# Shaping a minibinder against a CFEM domain protein

Our target was a CFEM domain-containing protein from Hypocreomycetidae.

Target sequence, possibly one domain of the protein: MHLTAAIVAFCAIAVSAQDLGGLPECAKPCFIDNFPKSGCSNPNDYSCLCQSKNYIEAVTGCVVQKCQGTDLLDARQWAAEKCKAAGHPI

Starting minibinder: SAEAILRELERILREAESAEEVVERIADFPERHRARNSRRMRQFIETFKDVVRIFRRRNRKIKNKKEQKRRIERIIRNFIPLFIELIED

Computed backbone of the complex, before any changes:
């Protein structure tokens, strides 16, 4: 039944949204697009994300290329604060 | 002046033999030039060191140190305009 399959797909999509409030706009695609490299199942699980060296390295490289000036510094600080709050300072 | 600072930064990039040397000379630059140690300058230095550390790790399979230095130089140049702004502040 088409309706049943659509409901399952919708629920899976809604669970995967990543919360990046407060992050400079130039950095948001870096976090979103590199999530598959994290090895984590939940894009809002900062305990997992902050322990993924592959994710941290990929996001950092992306941010350096996509962000300039104080946005670069603010994006790094945003990530550092998230990881500190999750118990895994970077 | 901005020109004198830029000339010194370009000299560092040209003369340094490794990414580690570039990081040390740029990180020491504010103290040598008696620049104000603002919150943004401290944030800059911390971020700069983190970024270089990450790129050194990503590039460790590259055996040619000149190529490693060139890749790091490309990244460092993204920081130069902000660094000059903070030094002159």
């Amino acid at each position: 039944m088409h309706l049943t399959a659509a409901i399952v797909a919708f629920c899976a999509i809604a669970v995967s949204a990543q919360d990046l409030g407060g992050l400079p706009e130039c950095a948001k695609p870096c976090f979103i697009d590199n999530f598959p490299k994290s090895g984590c199942s939940n894009p809002n699980d900062y305990s997992c994300l902050c322990q993924s060296k592959n994710y941290i390295e990929a996001v950092t490289g992306c941010v350096v290329q996509k962000c300039q000036g104080t946005d670069l510094l603010d994006a790094r600080q945003w990530a550092a604060e998230k990881c500190k709050a999750a118990g895994h300072p970077i | 002046s901005a020109e004198a600072i830029l000339r010194e930064l370009e000299r560092i990039l040209r003369e340094a033999e490794s990414a580690e040397e570039v990081v040390e000379r740029i990180a020491d630059f504010p103290e040598r030039h008696r620049a104000r140690n603002s919150r943004r300058m401290r944030q800059f230095i911390e971020t700069f060191k983190d970024v270089v550390r990450i790129f050194r790790r990503r590039n460790r399979k590259i055996k040619n140190k000149k190529e490693q230095k060139r890749r790091i130089e490309r990244i460092i140049r993204n920081f130069i305009p902000l660094f000059i702004e903070l030094i002159e502040d």

However plausible they seem, all structures and binding effects here were computed, not measured.

## Step 1: D50W+F79V

We began with a double swap. On the binder's third helix, D50 lay against target R76 and formed a salt bridge with it, while on the fourth, F79 rested on target L72. Predicted affinity decreased, so the starting design remained the running best.

W50 reached target T60, R76 and I90 but had no charge for the bridge. V79 only grazed L72, and binder F55 lost touch with target G61. Either swap could have been responsible.

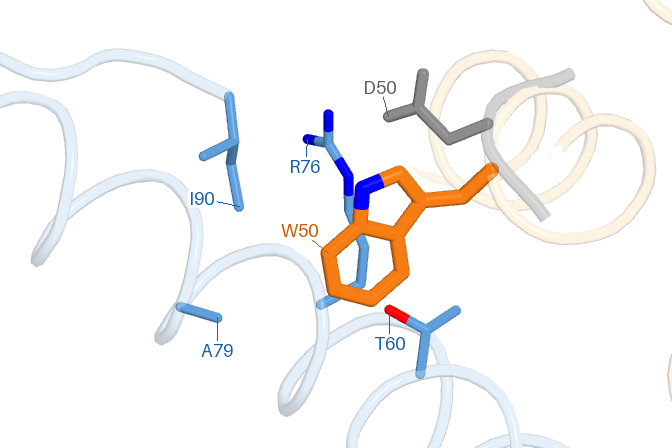
D50W is shown with the old side chain in gray, the new one in orange, and target T60, R76, A79 and I90 in blue. Dashes in these pictures mark polar contacts in a single prediction; a bond that most other predictions lack is treated as absent in the text.

## Step 2: L82T

Binder L82, on the fourth helix, sat against target G69 and L73. With threonine there, the design underperformed the running best in silico and was set aside.

T82 kept G69 but lost L73, and binder F55 again left target G61. A shorter, more polar side chain probably covered this nonpolar patch less well.

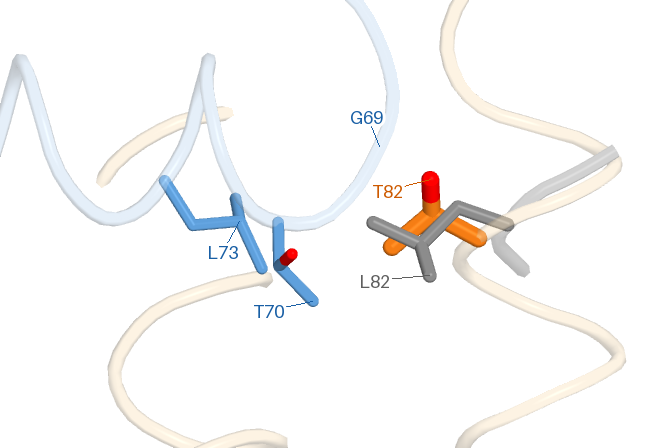
L82T is shown beside target G69, T70 and L73.

## Step 3: Q43L+E46Q

Both swaps fell on the binder's third helix. Q43 touched target L73 and hydrogen-bonded to its backbone and to target Q77, whereas E46 had no lasting contact. The pair was predicted to bind more weakly and was dropped.

L43 lay against target L73, R76 and Q77, but its side chain could not form hydrogen bonds, and Q46 found no partner. Binder R40 also lost target T70, and binder F44 and T47 lost L73. The missing hydrogen bonds were a plausible cause, though neither swap was tested alone.

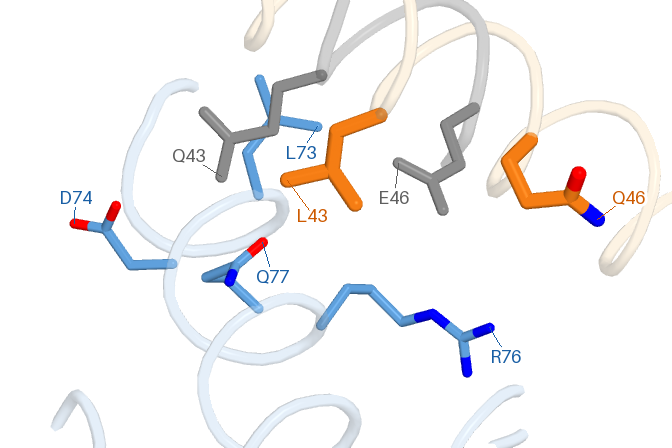
Q43L+E46Q is shown with target L73, D74, R76 and Q77.

## Step 4: R40D

Here we had a charge reversal on the third helix, where binder R40 leaned on target T70 and formed a salt bridge with target D74. Predicted affinity decreased sharply, and the arginine stayed.

The binder could no longer be placed reliably, so we had no new contacts to read. Most likely, an acid facing D74 turned attraction into repulsion.

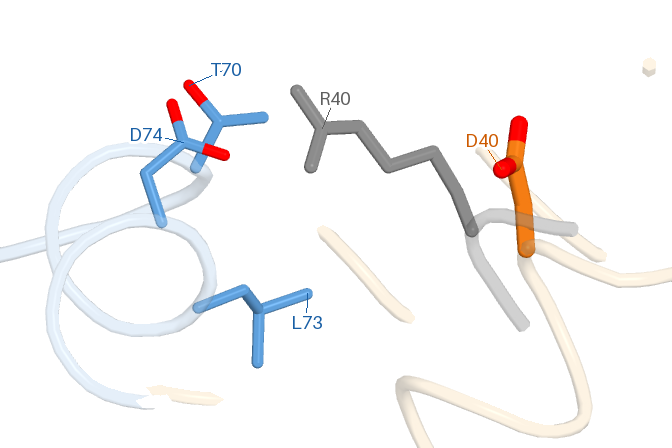
R40D is shown near target T70, L73 and D74.

## Step 5: N78K

On the fourth helix, binder N78 only brushed target V64. The lysine version outperformed the start in silico and became the running best.

K78 lay against V64 and hydrogen-bonded to its backbone. Think of lysine as a long, greasy stem with a donor at its tip: that extra reach probably allowed both contacts.

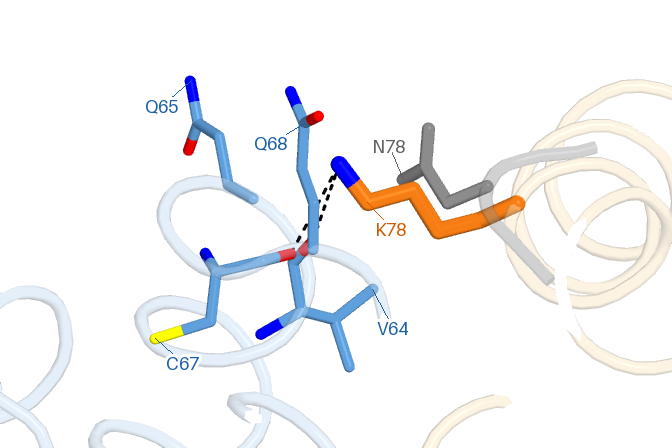
N78K is shown with target V64, Q65, C67 and Q68.

## Step 6: D50A

This swap returned us to binder D50, still salt-bridged to target R76. Predicted affinity increased, and D50A joined N78K in the running best.

A50 simply nestled against R76. Why would losing a salt bridge help? Exposed ion pairs often gain little over their interactions with water, so a methyl group may have fitted here without the cost of partly drying out a charge.

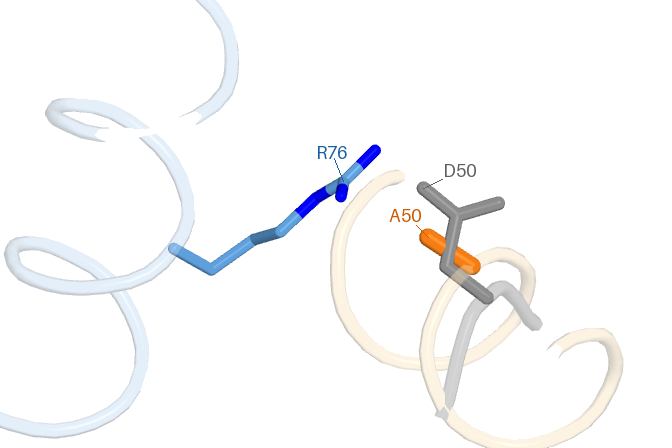
D50A is shown next to target R76.

## Step 7: F44V+F55N

Two rings on the binder's third helix changed together: F44, which touched target L73, and F55, which covered target T60 and G61. The result was predicted to bind far more weakly, and both phenylalanines stayed.

V44 still reached L73, but N55 made no lasting contact, and binder Q43 lost its hold on target L73 and D74. Glycine leaves a helix surface open for a flat ring, so removing F55 may have been costly, although we could not separate the swaps.

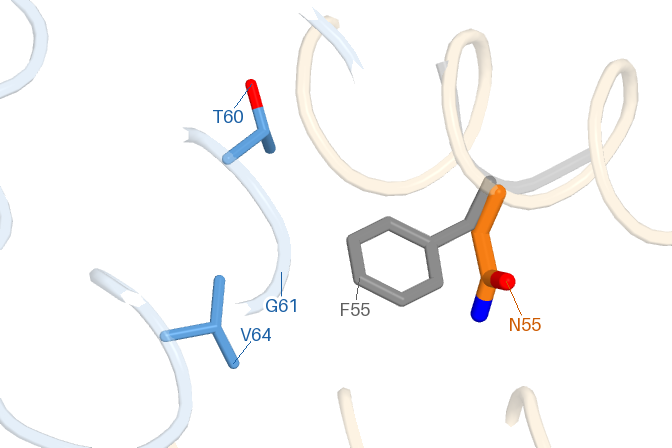
F55N is shown with target T60, G61 and V64.

## Step 8: Q43V+T47W

Binder Q43 touched target L73 and hydrogen-bonded to its backbone and to target D74 and Q77. One turn along, binder T47 sat against target L73 and R76. This pair underperformed by a wide margin in silico and was discarded.

V43 scarcely reached L73 and Q77, while W47 met target L72 and R76. Binder K78 and F79 gained contacts with target Q65 and V64, respectively, but binder R40 lost target T70 and binder F44 lost L73. Missing hydrogen bonds, a bulky ring shifting the fit, or both could explain the drop.

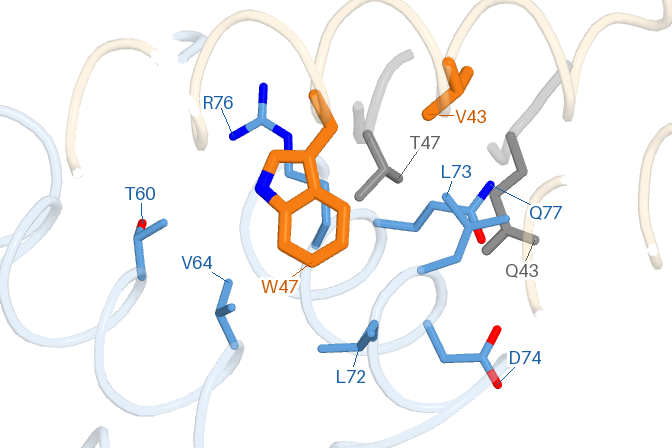
Q43V+T47W is shown among target residues including L72, L73, D74, R76 and Q77.

## Step 9: L6E

Now we moved to the binder's first helix, where L6 had no persistent contact with the target. Predicted affinity was essentially unchanged, and the running best kept its leucine.

E6 did not engage the target either, presumably because it lay away from the interface.

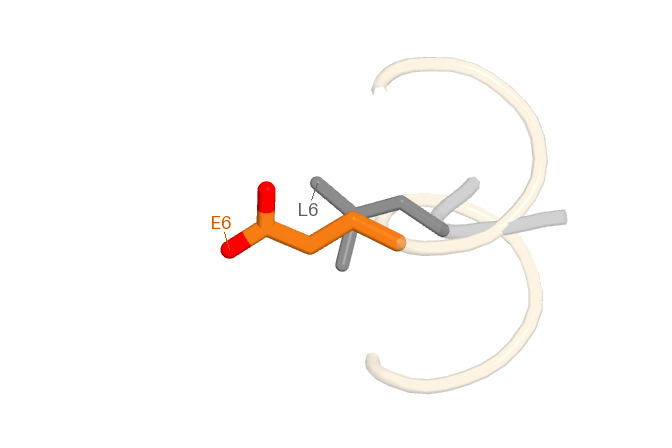
L6E is shown with no target residue near enough to draw.

## Step 10: F79I+L82N

On the fourth helix, binder F79 rested on target L72, and binder L82 on target G69 and L73. Swapping both brought a large decrease in predicted affinity, so neither change was kept.

No dependable bound arrangement emerged. Trading a ring for a smaller side chain and a leucine for a polar amide probably eroded the nonpolar face of this helix, with each swap's share unknown.

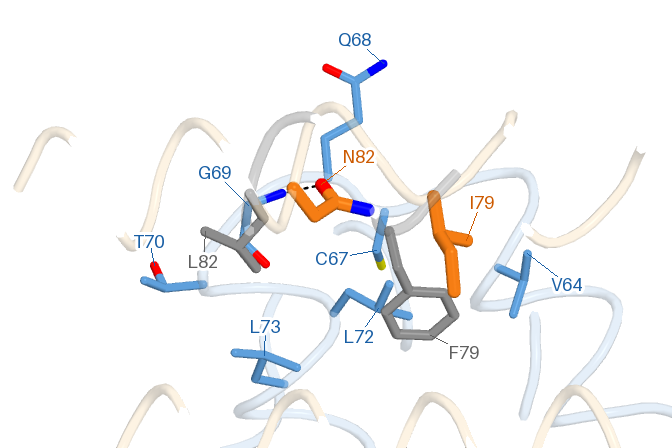
F79I+L82N is shown with target residues including V64, G69, L72 and L73.

## Step 11: L82V

This time binder L82, against target G69 and L73, became a smaller hydrophobic residue. The design was predicted to bind more weakly, and leucine remained.

V82 touched the same residues, so the contacts alone did not explain it. Taken with L82T, the result suggested that leucine's reach and shape mattered. Valine and threonine also branch close to the backbone, which tends to suit helices less well.

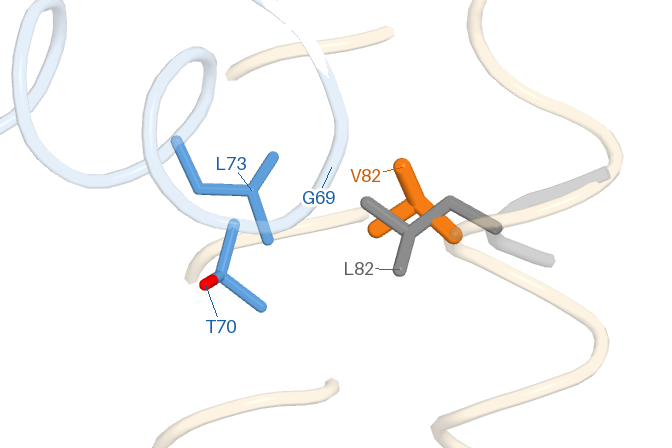
L82V is shown beside target G69, T70 and L73.

## Step 12: F79Y

This swap added a hydroxyl to binder F79, the ring lying on target L72. In silico, the variant greatly underperformed the running best and was rejected.

Y79 kept L72, touched target V64 and Q68, and hydrogen-bonded to the backbone of target V64 and C67. Binder T47 and K78 gained contacts too. But notice the other end of the interface: binder R40 lost target T70, and binder Q43 lost target L73. Accommodating the hydroxyl may have tilted the binder away from contacts worth more than the new ones.

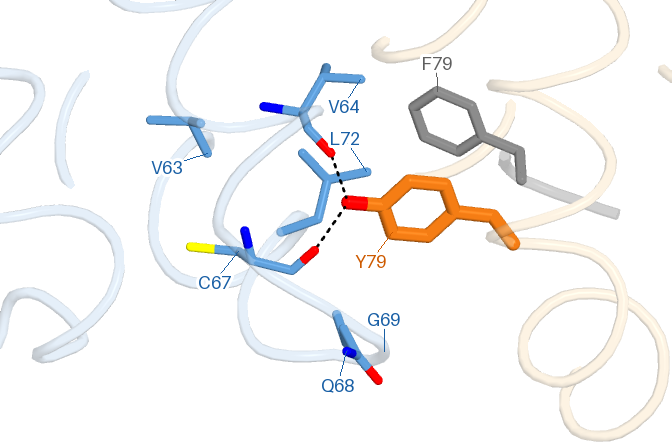
F79Y is shown with target residues including V64, C67, Q68 and L72.

## Step 13: A50T

Binder A50, tucked against target R76, became threonine. Predicted affinity decreased, and alanine was retained.

T50 did hydrogen-bond to R76. Yet like aspartate before it, it offered a polar interaction and fared worse than alanine, suggesting that a small nonpolar group suited this spot best.

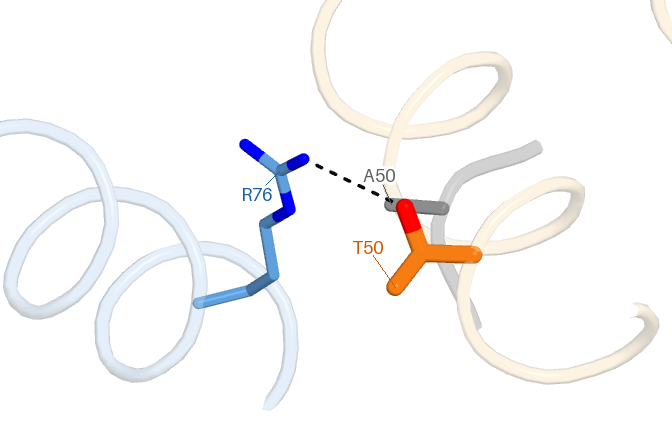
A50T is shown next to target R76.

## Step 14: V51M

Next door on the third helix, binder V51 fitted against target T60 and V64. With methionine, the design was predicted to bind much more weakly, so valine stayed.

M51 held on to V64 but lost T60. A long, flexible chain was probably a poor match for a space that compact valine filled.

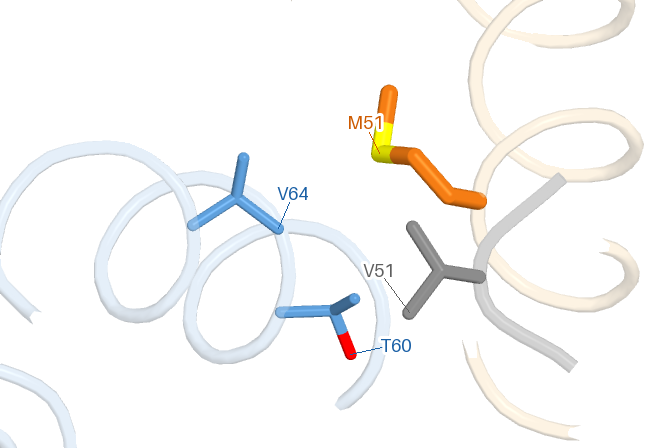
V51M is shown with target T60 and V64.

## Step 15: R58V+I72M

Binder R58, on the third helix, lay against target E57, while binder I72, on the fourth, had no regular target partner. The pair was predicted to bind more tightly, and both swaps entered the running best.

V58 still touched E57 and M72 stayed off the target, so the contacts offered no clear explanation. R58 had made no salt bridge, and valine may have supplied similar packing with less flexibility to lose. An effect of M72 within the binder was also possible.

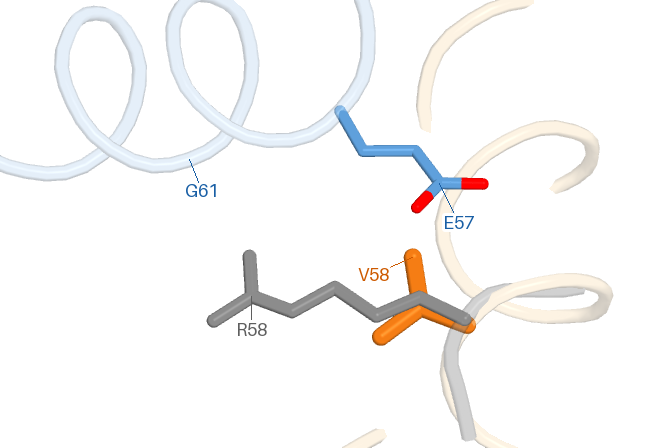
R58V is shown near target E57 and G61.

## Step 16: K66R

Binder K66, on the fourth helix, had no sustained contact with the target. With arginine, the design performed about the same in silico, and the swap was not adopted.

R66 kept the positive charge and likewise found no target partner, which probably explained the tie.

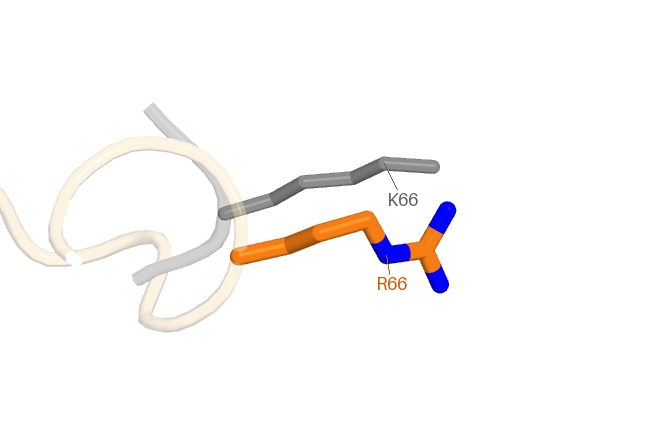
K66R is shown with no target residue within drawing range.

## What this target asked of a binder

The overall best carried D50A+R58V+I72M+N78K and was predicted to bind far more tightly than the start, with a confidently modelled interface.

Final sequence: SAEAILRELERILREAESAEEVVERIADFPERHRARNSRRMRQFIETFKAVVRIFRRVNRKIKNKKEQKRRMERIIRKFIPLFIELIED

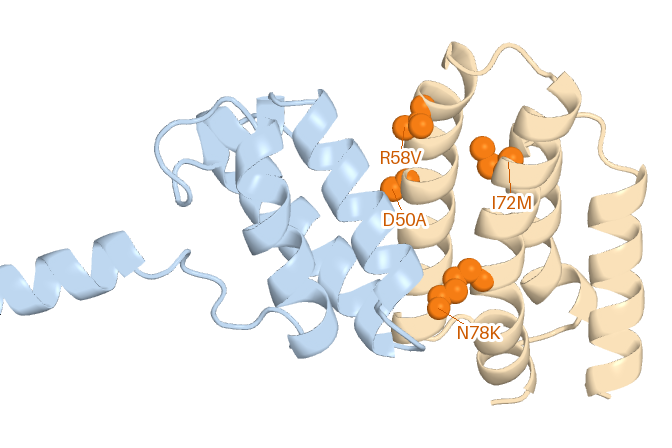
The whole final complex is shown with the target in pale blue, the binder in pale orange, and side chains that differ from the start as orange spheres.

So what should you take home? The predictions favored a closely fitted, mostly nonpolar core. Binder F44, T47 and L82 gathered around target L73, F79 lay on target L72, and compact V51, with I54 and F55, covered the target helix from E57 to V64. Leucine beat shorter side chains at 82, and phenylalanine beat tyrosine at 79.

Around that core, they favored a positive charge at binder position 40 facing target D74, a hydrogen-bonding glutamine at 43, a lysine at 78 reaching the backbone of target V64, and a small alanine at 50 beside target R76. The evidence for binder Q43, F44, T47, F55, V58 and M72 came from paired swaps and was less certain, and I54 was never varied.

Finally, the predictions argued against an acid at binder position 40, a polar group at 50, a long chain at 51, and new contacts bought at the expense of the grip around target L73.